Changing a minibinder against an ACT domain-containing protein

The target is an ACT domain-containing protein from Planctomycetota.

Target sequence: MEVVRVPEFSIYLADRPGELAGVLEALAAAGAKVTALSVVETVNGVDRKGLVRLIGEPAEAIRRVCESVADTGAGPVSESEVLVVSLGEHPGRFREVAVRLADERVNVRYLYQCPSMMGEGARFVLRVEDPAKAEEIVRDLTLPASGTETGLGGAAGAA

Starting binder: GISYDVLKKIMGPGGEFEKEMLEVAKIFEGADKKNVREKAEEAREKIDEIIEKLKKKVDPKDEEALRRVQNAKNQMLTLYALIVLYVLQN

Folding the sequences together gives this model.
């Protein structure tokens, strides 16, 4: 299990057929490699909006695309630090992360799962109020099952 | 064009709505950079069609069931975006 802190970009888009596809084309044209993505339909009164969350490289290319989209009247756009937790072939281990974050009273504002297309297992993206604390908690749990027995990791924590 | 096998890898486990997710993914079979915009438009319409059908089977006062349908829509929109990005970048 691995954890990194990375920038995430969020854009609200109007619910038109080509809006999302246009942003995706702009990302590709800018050379942005998107490594995690979530699309959520939001309901603001009677209007449907798409909230798109993006993680990728280089972050500057994604930022420029987001700024260009905001200049056309879309938005708002925001940038936040999130955790990306890679669980390998054991997605059930995320329950350990969720329980430990709750025990330490780390507020999780949202999370989403993004499947790995390379067969590397699931990735979970976490937006938390205290990224440094959350990172420490997750790193304590990322030790191999046969490694350090200091956390509540699946094998060790039951004692 | 993108193969069915790659589409299934991008989709991952479909869960409760796996059949509906496959319907969306299959629209992109054979997609390439030249035709992906047309495929995306077709898929976006299919998503709305699927969601309308799912909503008709649900009591409009059943908030939990409506929430599950909304979550299914979000999963389909995310899948759509992932496929389009993959085609544009590969």
């Amino acid at each position: 299990m691995e954890v990194v802190r990375v920038p995430e970009f969020s854009i609200y888009l109007a619910d038109r057929p080509g809006e999302l596809a246009g942003v995706l084309e702009a990302l590709a044209a800018a050379g942005a490699k998107v490594t995690a993505l979530s699309v959520v339909e939001t309901v603001n009164g009677v209007d449907r909006k798409g909230l798109v969350r993006l993680i990728g490289e280089p972050a500057e290319a994604i930022r420029r695309v987001c700024e260009s989209v905001a200049d056309t009247g879309a938005g708002p756009v925001s940038e936040s630090e999130v955790l990306v937790v890679s669980l390998g072939e054991h997605p059930g281990r995320f329950r350990e992360v969720a329980v430990r974050l709750a025990d330490e009273r780390v507020n999780v504002r949202y999370l989403y799962q993004c499947p790995s297309m390379m067969g590397e297992g699931a990735r979970f993206v976490l937006r938390v109020e205290d990224p440094a604390k959350a990172e420490e908690i997750v790193r304590d749990l990322t030790l191999p099952a046969s490694g350090t027995e200091t956390g509540l990791g699946g094998a060790a924590g039951a004692a | 064009g993108i193969s069915y096998d790659v589409l299934k890898k991008i989709m991952g486990p479909g869960g409760e709505f796996e059949k509906e997710m496959l319907e969306v993914a299959k629209i992109f079979e054979g997609a390439d950079k030249k035709n992906v915009r047309e495929k995306a438009e077709e898929a976006r319409e299919k998503i709305d069609e699927i969601i309308e059908k799912l909503k008709k089977k649900v009591d409009p006062k059943d908030e939990e069931a409506l929430r599950r349908v909304q979550n299914a829509k979000n999963q389909m929109l995310t899948l759509y975006a992932l496929i389009v990005l993959y085609v544009l970048q590969n």

All structures and binding effects here are computed, and would need experiments to confirm them.

Do T78A and L88E, both in the binder's fourth helix, together enhance affinity, reduce it or leave it alone? Prediction: they reduce it greatly. Binder T78 packs against target L37 and hydrogen-bonds to the V39 backbone, whereas alanine only grazes them. Binder L88 lies against target L24, E25 and A28, and glutamate keeps only A28. Lost packing and a negative charge near E25 may both contribute. The starting design remains the running best.

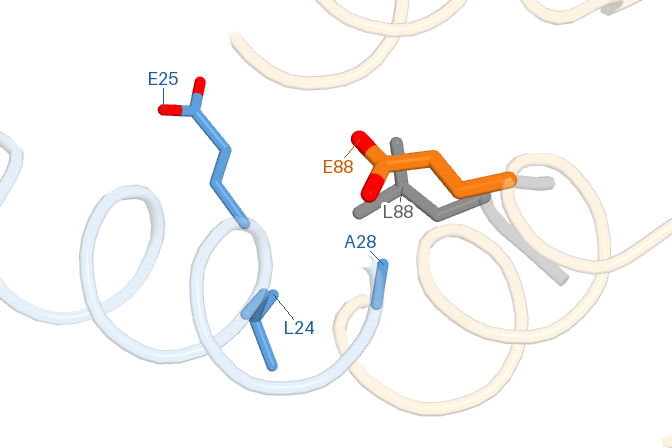
L88E beside target L24, E25 and A28, with the old side chain gray, the new one orange and the target's residues blue. Dashes in these pictures mark polar contacts in a single prediction; the text goes by what most predictions agree on, which may be fewer bonds.

True or false: the variant with N74F, in the fourth helix, and the running best bind about equally? Prediction: true. Asparagine touches target V40 and hydrogen-bonds to the E41 backbone. Phenylalanine trades that bond for wider packing across target V39, V40, E41 and G50, while binder K73 loses its salt bridge to target E41. Gains and losses seem to cancel, and N74 stays.

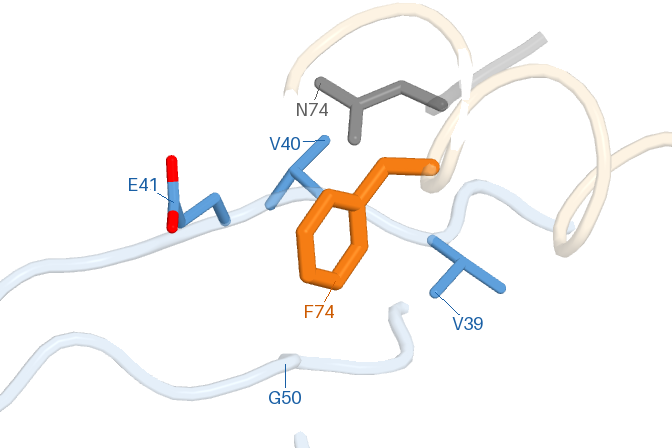
N74F with target V39, V40, E41 and G50.

Were the binder to carry R44Q in its third helix, how would it fare? Prediction: likely on par with the running best. Arginine forms a salt bridge with target D15, while glutamine merely brushes P17. That charge pair appears dispensable, but the change offers no gain and is set aside.

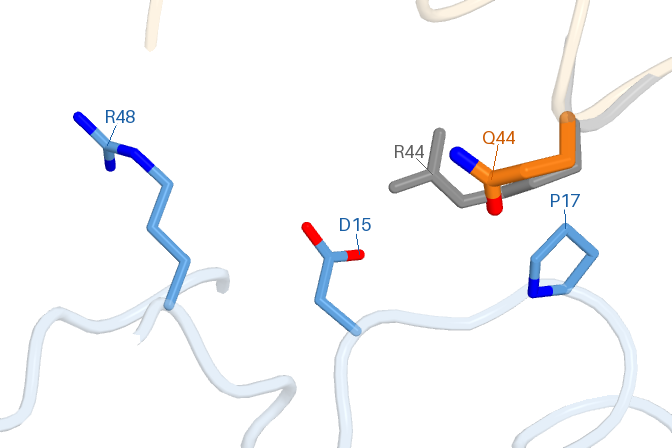
R44Q with target D15, P17 and R48.

How would N74I and Y80W, in the fourth helix, change the interaction? Prediction: they would weaken it sharply. Isoleucine still touches target V40 but loses the bond to the E41 backbone, and tryptophan meets target L20 as tyrosine does. N74F gives up the same bond at no apparent cost, so the contacts explain little. The branched isoleucine or the larger ring may fit poorly, and neither is kept.

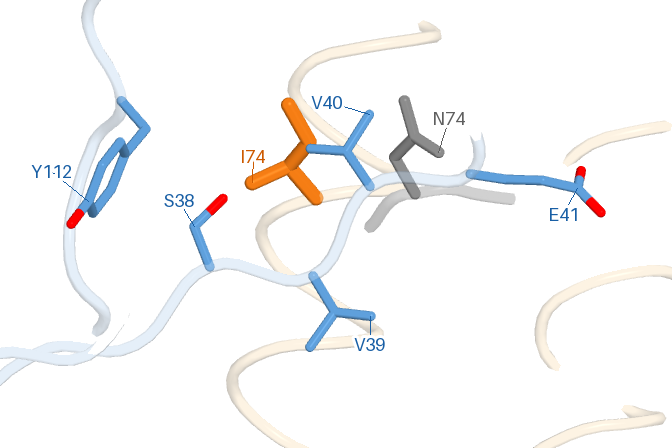
N74I with target S38, V39, V40 and E41.

Is the variant with L82D and Q89E, also in the fourth helix, the better binder? Prediction: no, it is far worse. Leucine packs against target C114, whereas aspartate scarcely reaches L37 and P115. Glutamine hydrogen-bonds to the target's A32 backbone, a bond that glutamate loses. A charge in nonpolar surroundings and the loss of a hydrogen-bond donor are both plausible costs. The pair is dropped.

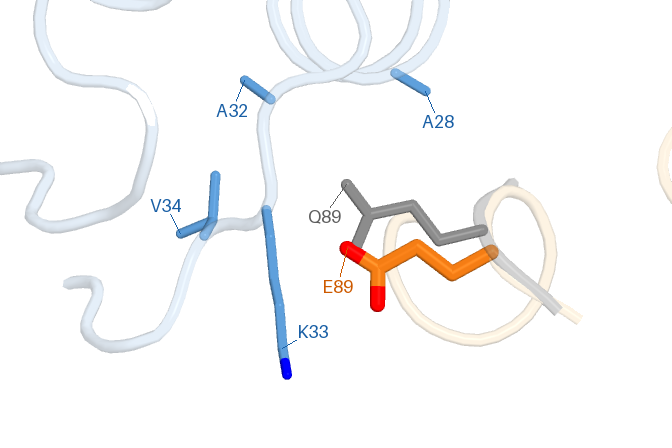
Q89E with target A28, A32, K33 and V34.

Is T78M an upgrade over the running best? Prediction: no, it is a sideways move. Methionine gives up the bond to the target's V39 backbone but packs along L37 and S38. Packing against this strand can apparently stand in for the hydrogen bond. T78 is retained.

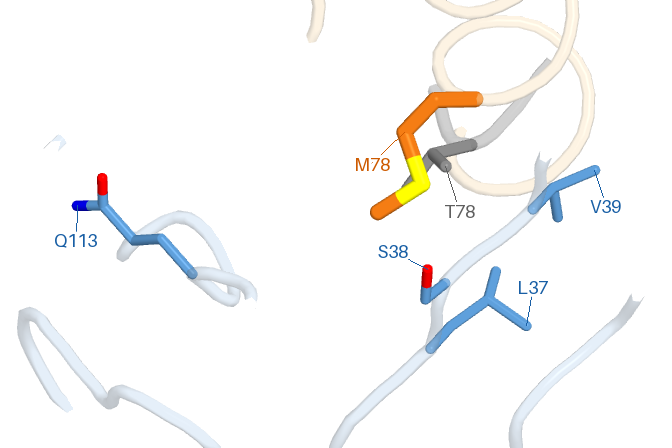
T78M with target L37, S38 and V39.

Are A81V and L85F, a turn apart in the fourth helix, jointly affinity-enhancing, reducing or neutral? Prediction: affinity-reducing. Valine adds target L20 and V39 to alanine's contacts with L24 and L37. Phenylalanine adds target L27 and A28 to leucine's L24 and V34, while binder L88 loses A28. The extra bulk may crowd an already filled hydrophobic patch, though either change could be responsible. Both are discarded.

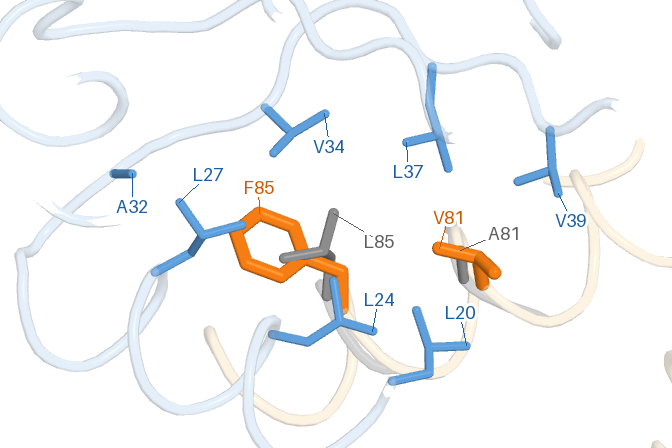
L85F and A81V with target L20, L24, L27, V34, L37 and V39.

True or false: the variant with R37I in the third helix and L77A in the fourth binds about as well as the running best? Prediction: true. Isoleucine loses arginine's salt bridge to target E25 but still packs against A21 and E25, and alanine, like leucine, touches target V39. Packing may matter more than positive charge at position 37. The running best is unchanged.

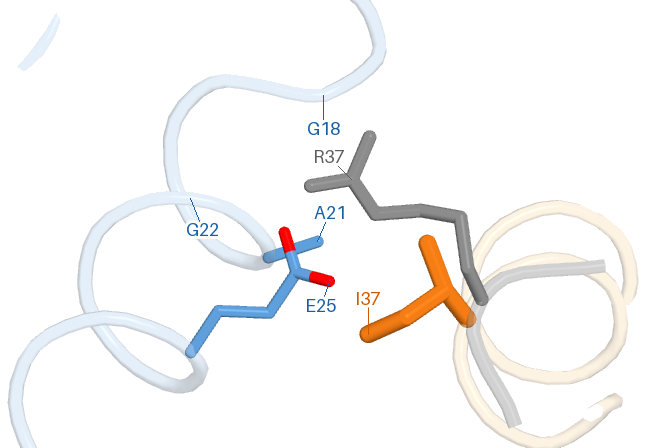
R37I with target G18, A21, G22 and E25.

With F17Y in one of its loops, how would the binder fare? Prediction: probably level with the running best. Neither ring makes lasting contact with the target, so the added hydroxyl seems to have little to offer. F17 stays.

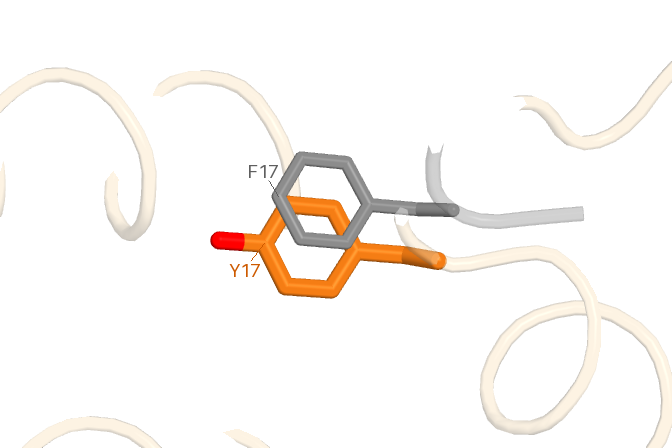
F17Y, with no target residue near enough to be drawn.

What would R37A in the third helix and V84A in the fourth do to the interaction? Prediction: they would weaken it. Position 37 loses its packing on target A21 and E25 along with the salt bridge, and position 84 goes from resting on target L24 to hardly reaching it. Two short side chains probably leave this target helix poorly covered. Neither is adopted.

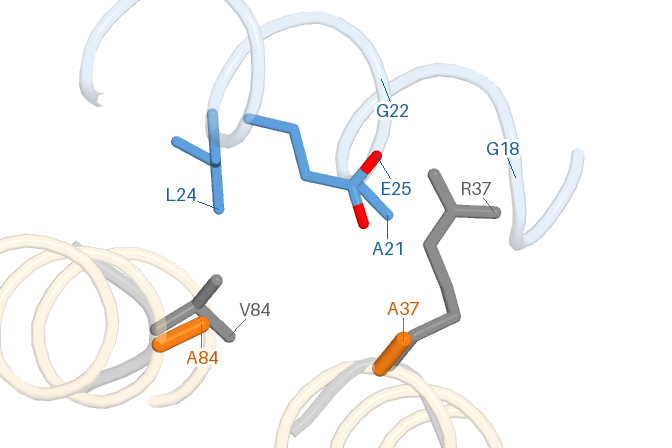
R37A and V84A with target A21, L24 and E25.

Does A40V, in the third helix, make the better binder? Prediction: no, a comparable one. Alanine has no steady partner, while valine reaches target P17. A small added contact with this loop appears to be worth little, and A40 remains.

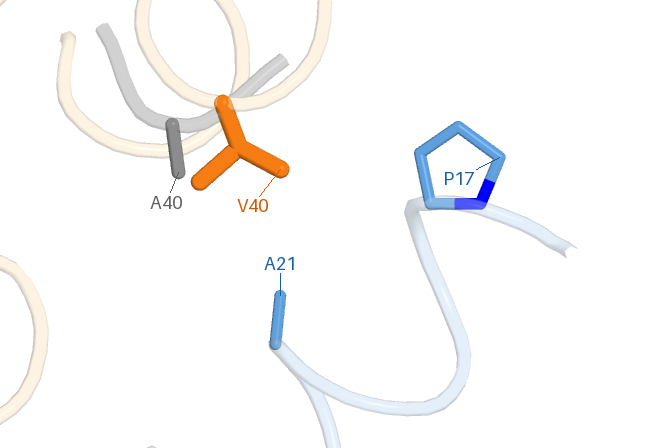
A40V with target P17 and A21.

Are R44Y and L88A together an upgrade? Prediction: no, they come out about even. Tyrosine replaces the salt bridge to target D15 with a hydrogen bond and lies along D15, R16 and P17. Alanine gives up leucine's packing on target L24, E25 and A28, just skimming the last. A gain may offset a loss, or both positions may be tolerant. The pair is not carried forward.

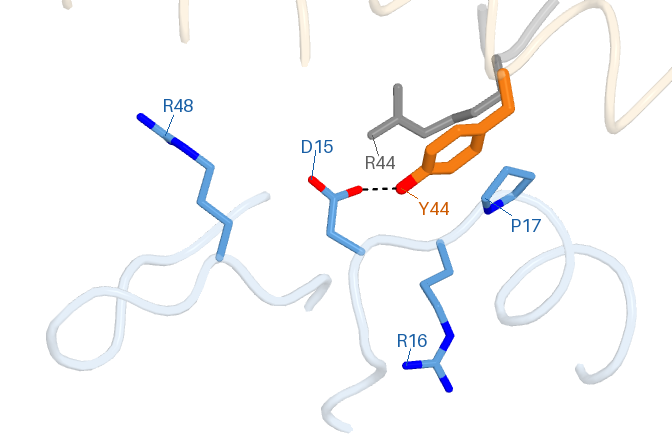
R44Y with target D15, R16 and P17.

Does V84M enhance affinity, reduce it or leave it alone? Prediction: it enhances it. Valine touches only target L24, while methionine also reaches A21. The longer, flexible side chain probably covers this nonpolar helix face more fully. Elsewhere, binder R37 and K55 gain hydrogen bonds to the backbones of target G18 and V43, and binder R44 forms a salt bridge with target E41. This variant becomes the running best.

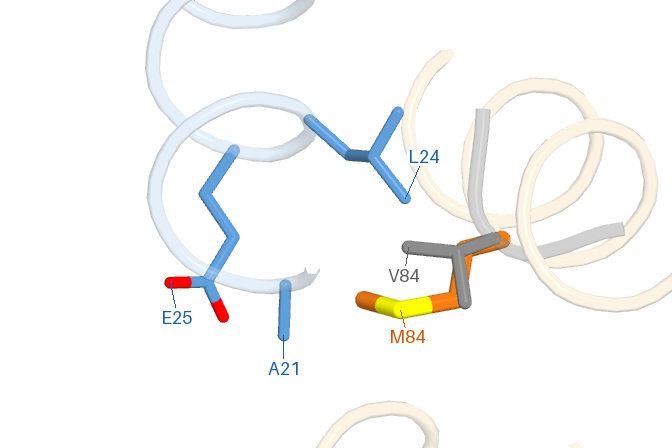
V84M with target A21, L24 and E25.

True or false: adding R37D and N74D leaves binding about equal to the running best, which now carries M84? Prediction: false, the variant binds far worse. Aspartate at 37 loses arginine's bond to target G18 and salt bridge to E25, and barely meets A21. Aspartate at 74 keeps asparagine's contacts with target V40 and E41. Both place negative charge near a target glutamate, so repulsion is a likely cause. Both are rejected.

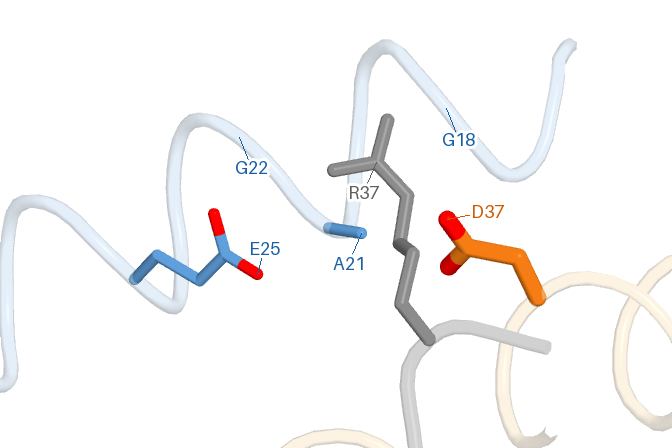
R37D with target G18, A21, G22 and E25.

Were the binder to carry V6N in its first helix, how would it compare? Prediction: likely on par with the running best. Neither valine nor asparagine holds a steady contact with the target, which may be why a polar side chain is tolerated. The change is left out.

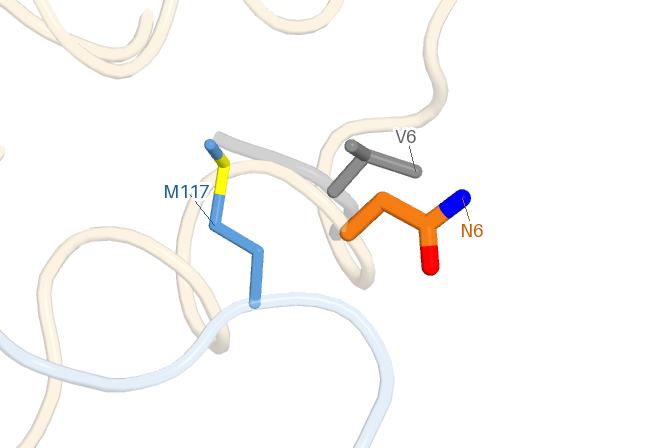
V6N with target M117.

How would I10K, in the same helix, alter the interaction? Prediction: it would weaken it. Both side chains pack against target M117, but lysine brings a charge to that nonpolar contact. Binder T78 also loses its packing on target L37, and binder R37 its bond to target G18, so the cost could be indirect. I10 is kept.

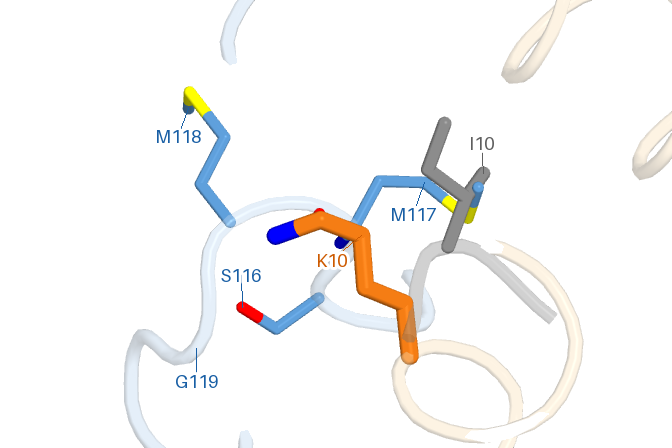
I10K with target S116, M117, M118 and G119.

Is the variant with V6Q and L82Y the better binder? Prediction: yes, it is better. Position 6 still has no steady target partner. In the running best, binder L82 touches target P115; tyrosine keeps that contact, packs against L37 and hydrogen-bonds to the L37 backbone. This makes tyrosine the likelier contributor, although neither change is tested alone. Both enter the running best.

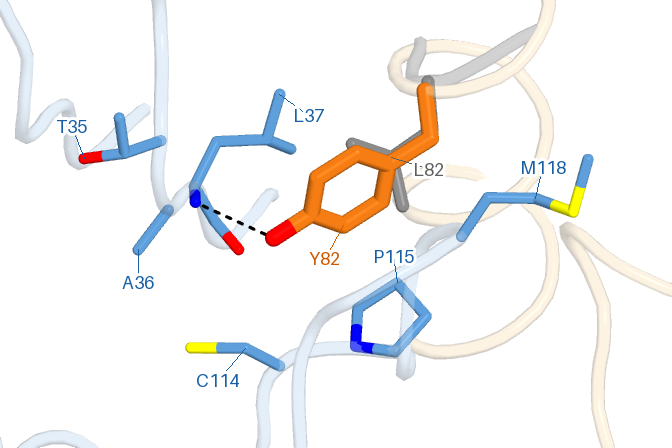
L82Y with target T35, A36, L37, C114 and P115.

Are L77K and Y82F, both in the fourth helix, an upgrade on that design? Prediction: no, they are a downgrade. Lysine keeps leucine's contact with target V39 but loses E41. Phenylalanine packs against target L37, P115 and M117, yet has no hydroxyl to bond with the L37 backbone. Binder K55 also loses hold of target V43. The missing hydroxyl or the charge beside V39 could account for the drop, and neither change is kept.

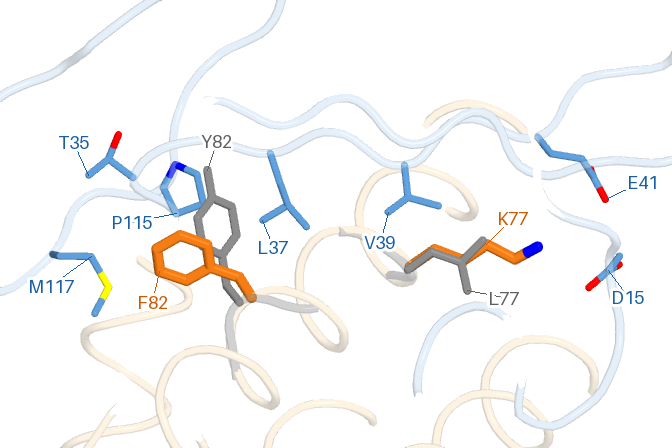
Y82F and L77K with target L37, V39, E41, P115 and M117.

The best design overall carries V6Q, L82Y and V84M. It is predicted to bind far better than the start, with a confidently modelled interface.

Final binder: GISYDQLKKIMGPGGEFEKEMLEVAKIFEGADKKNVREKAEEAREKIDEIIEKLKKKVDPKDEEALRRVQNAKNQMLTLYAYIMLYVLQN

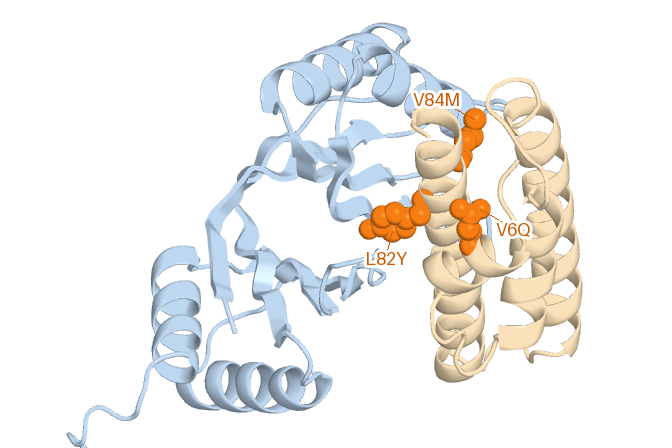
The whole final complex, with the target pale blue, the binder pale orange and side chains that differ from the start as orange spheres.

For this target, the predictions favor a largely nonpolar face on the binder's fourth helix, laid over target L20, L24, V34, L37 and V39. Binder L77, Y80, A81, L85 and L88 supply much of it. Methionine at 84, spanning target A21, L24 and E25, has the clearest support. Tyrosine at 82 appears to suit the target's L37 by offering both a ring and a hydrogen-bond donor.

Around that face, binder Q70, N74, T78 and Q89 bond to the target's backbone, K73 pairs with target E41, and I51 and K55 meet target V43. Larger uncharged side chains can substitute at 74 (phenylalanine) and 78 (methionine). Position 37 seems to need enough bulk to reach target A21 and E25, while 6, 17, 40 and 44 look tolerant.

The predictions argue against acidic side chains at binder positions 37, 74, 82, 88 and 89, lysine at 10 or 77, enlarging 81 and 85 together, trimming 37 and 84 together, and combining N74I with Y80W. Apart from I10K, these warnings come from paired changes, so the cost of each alone is uncertain.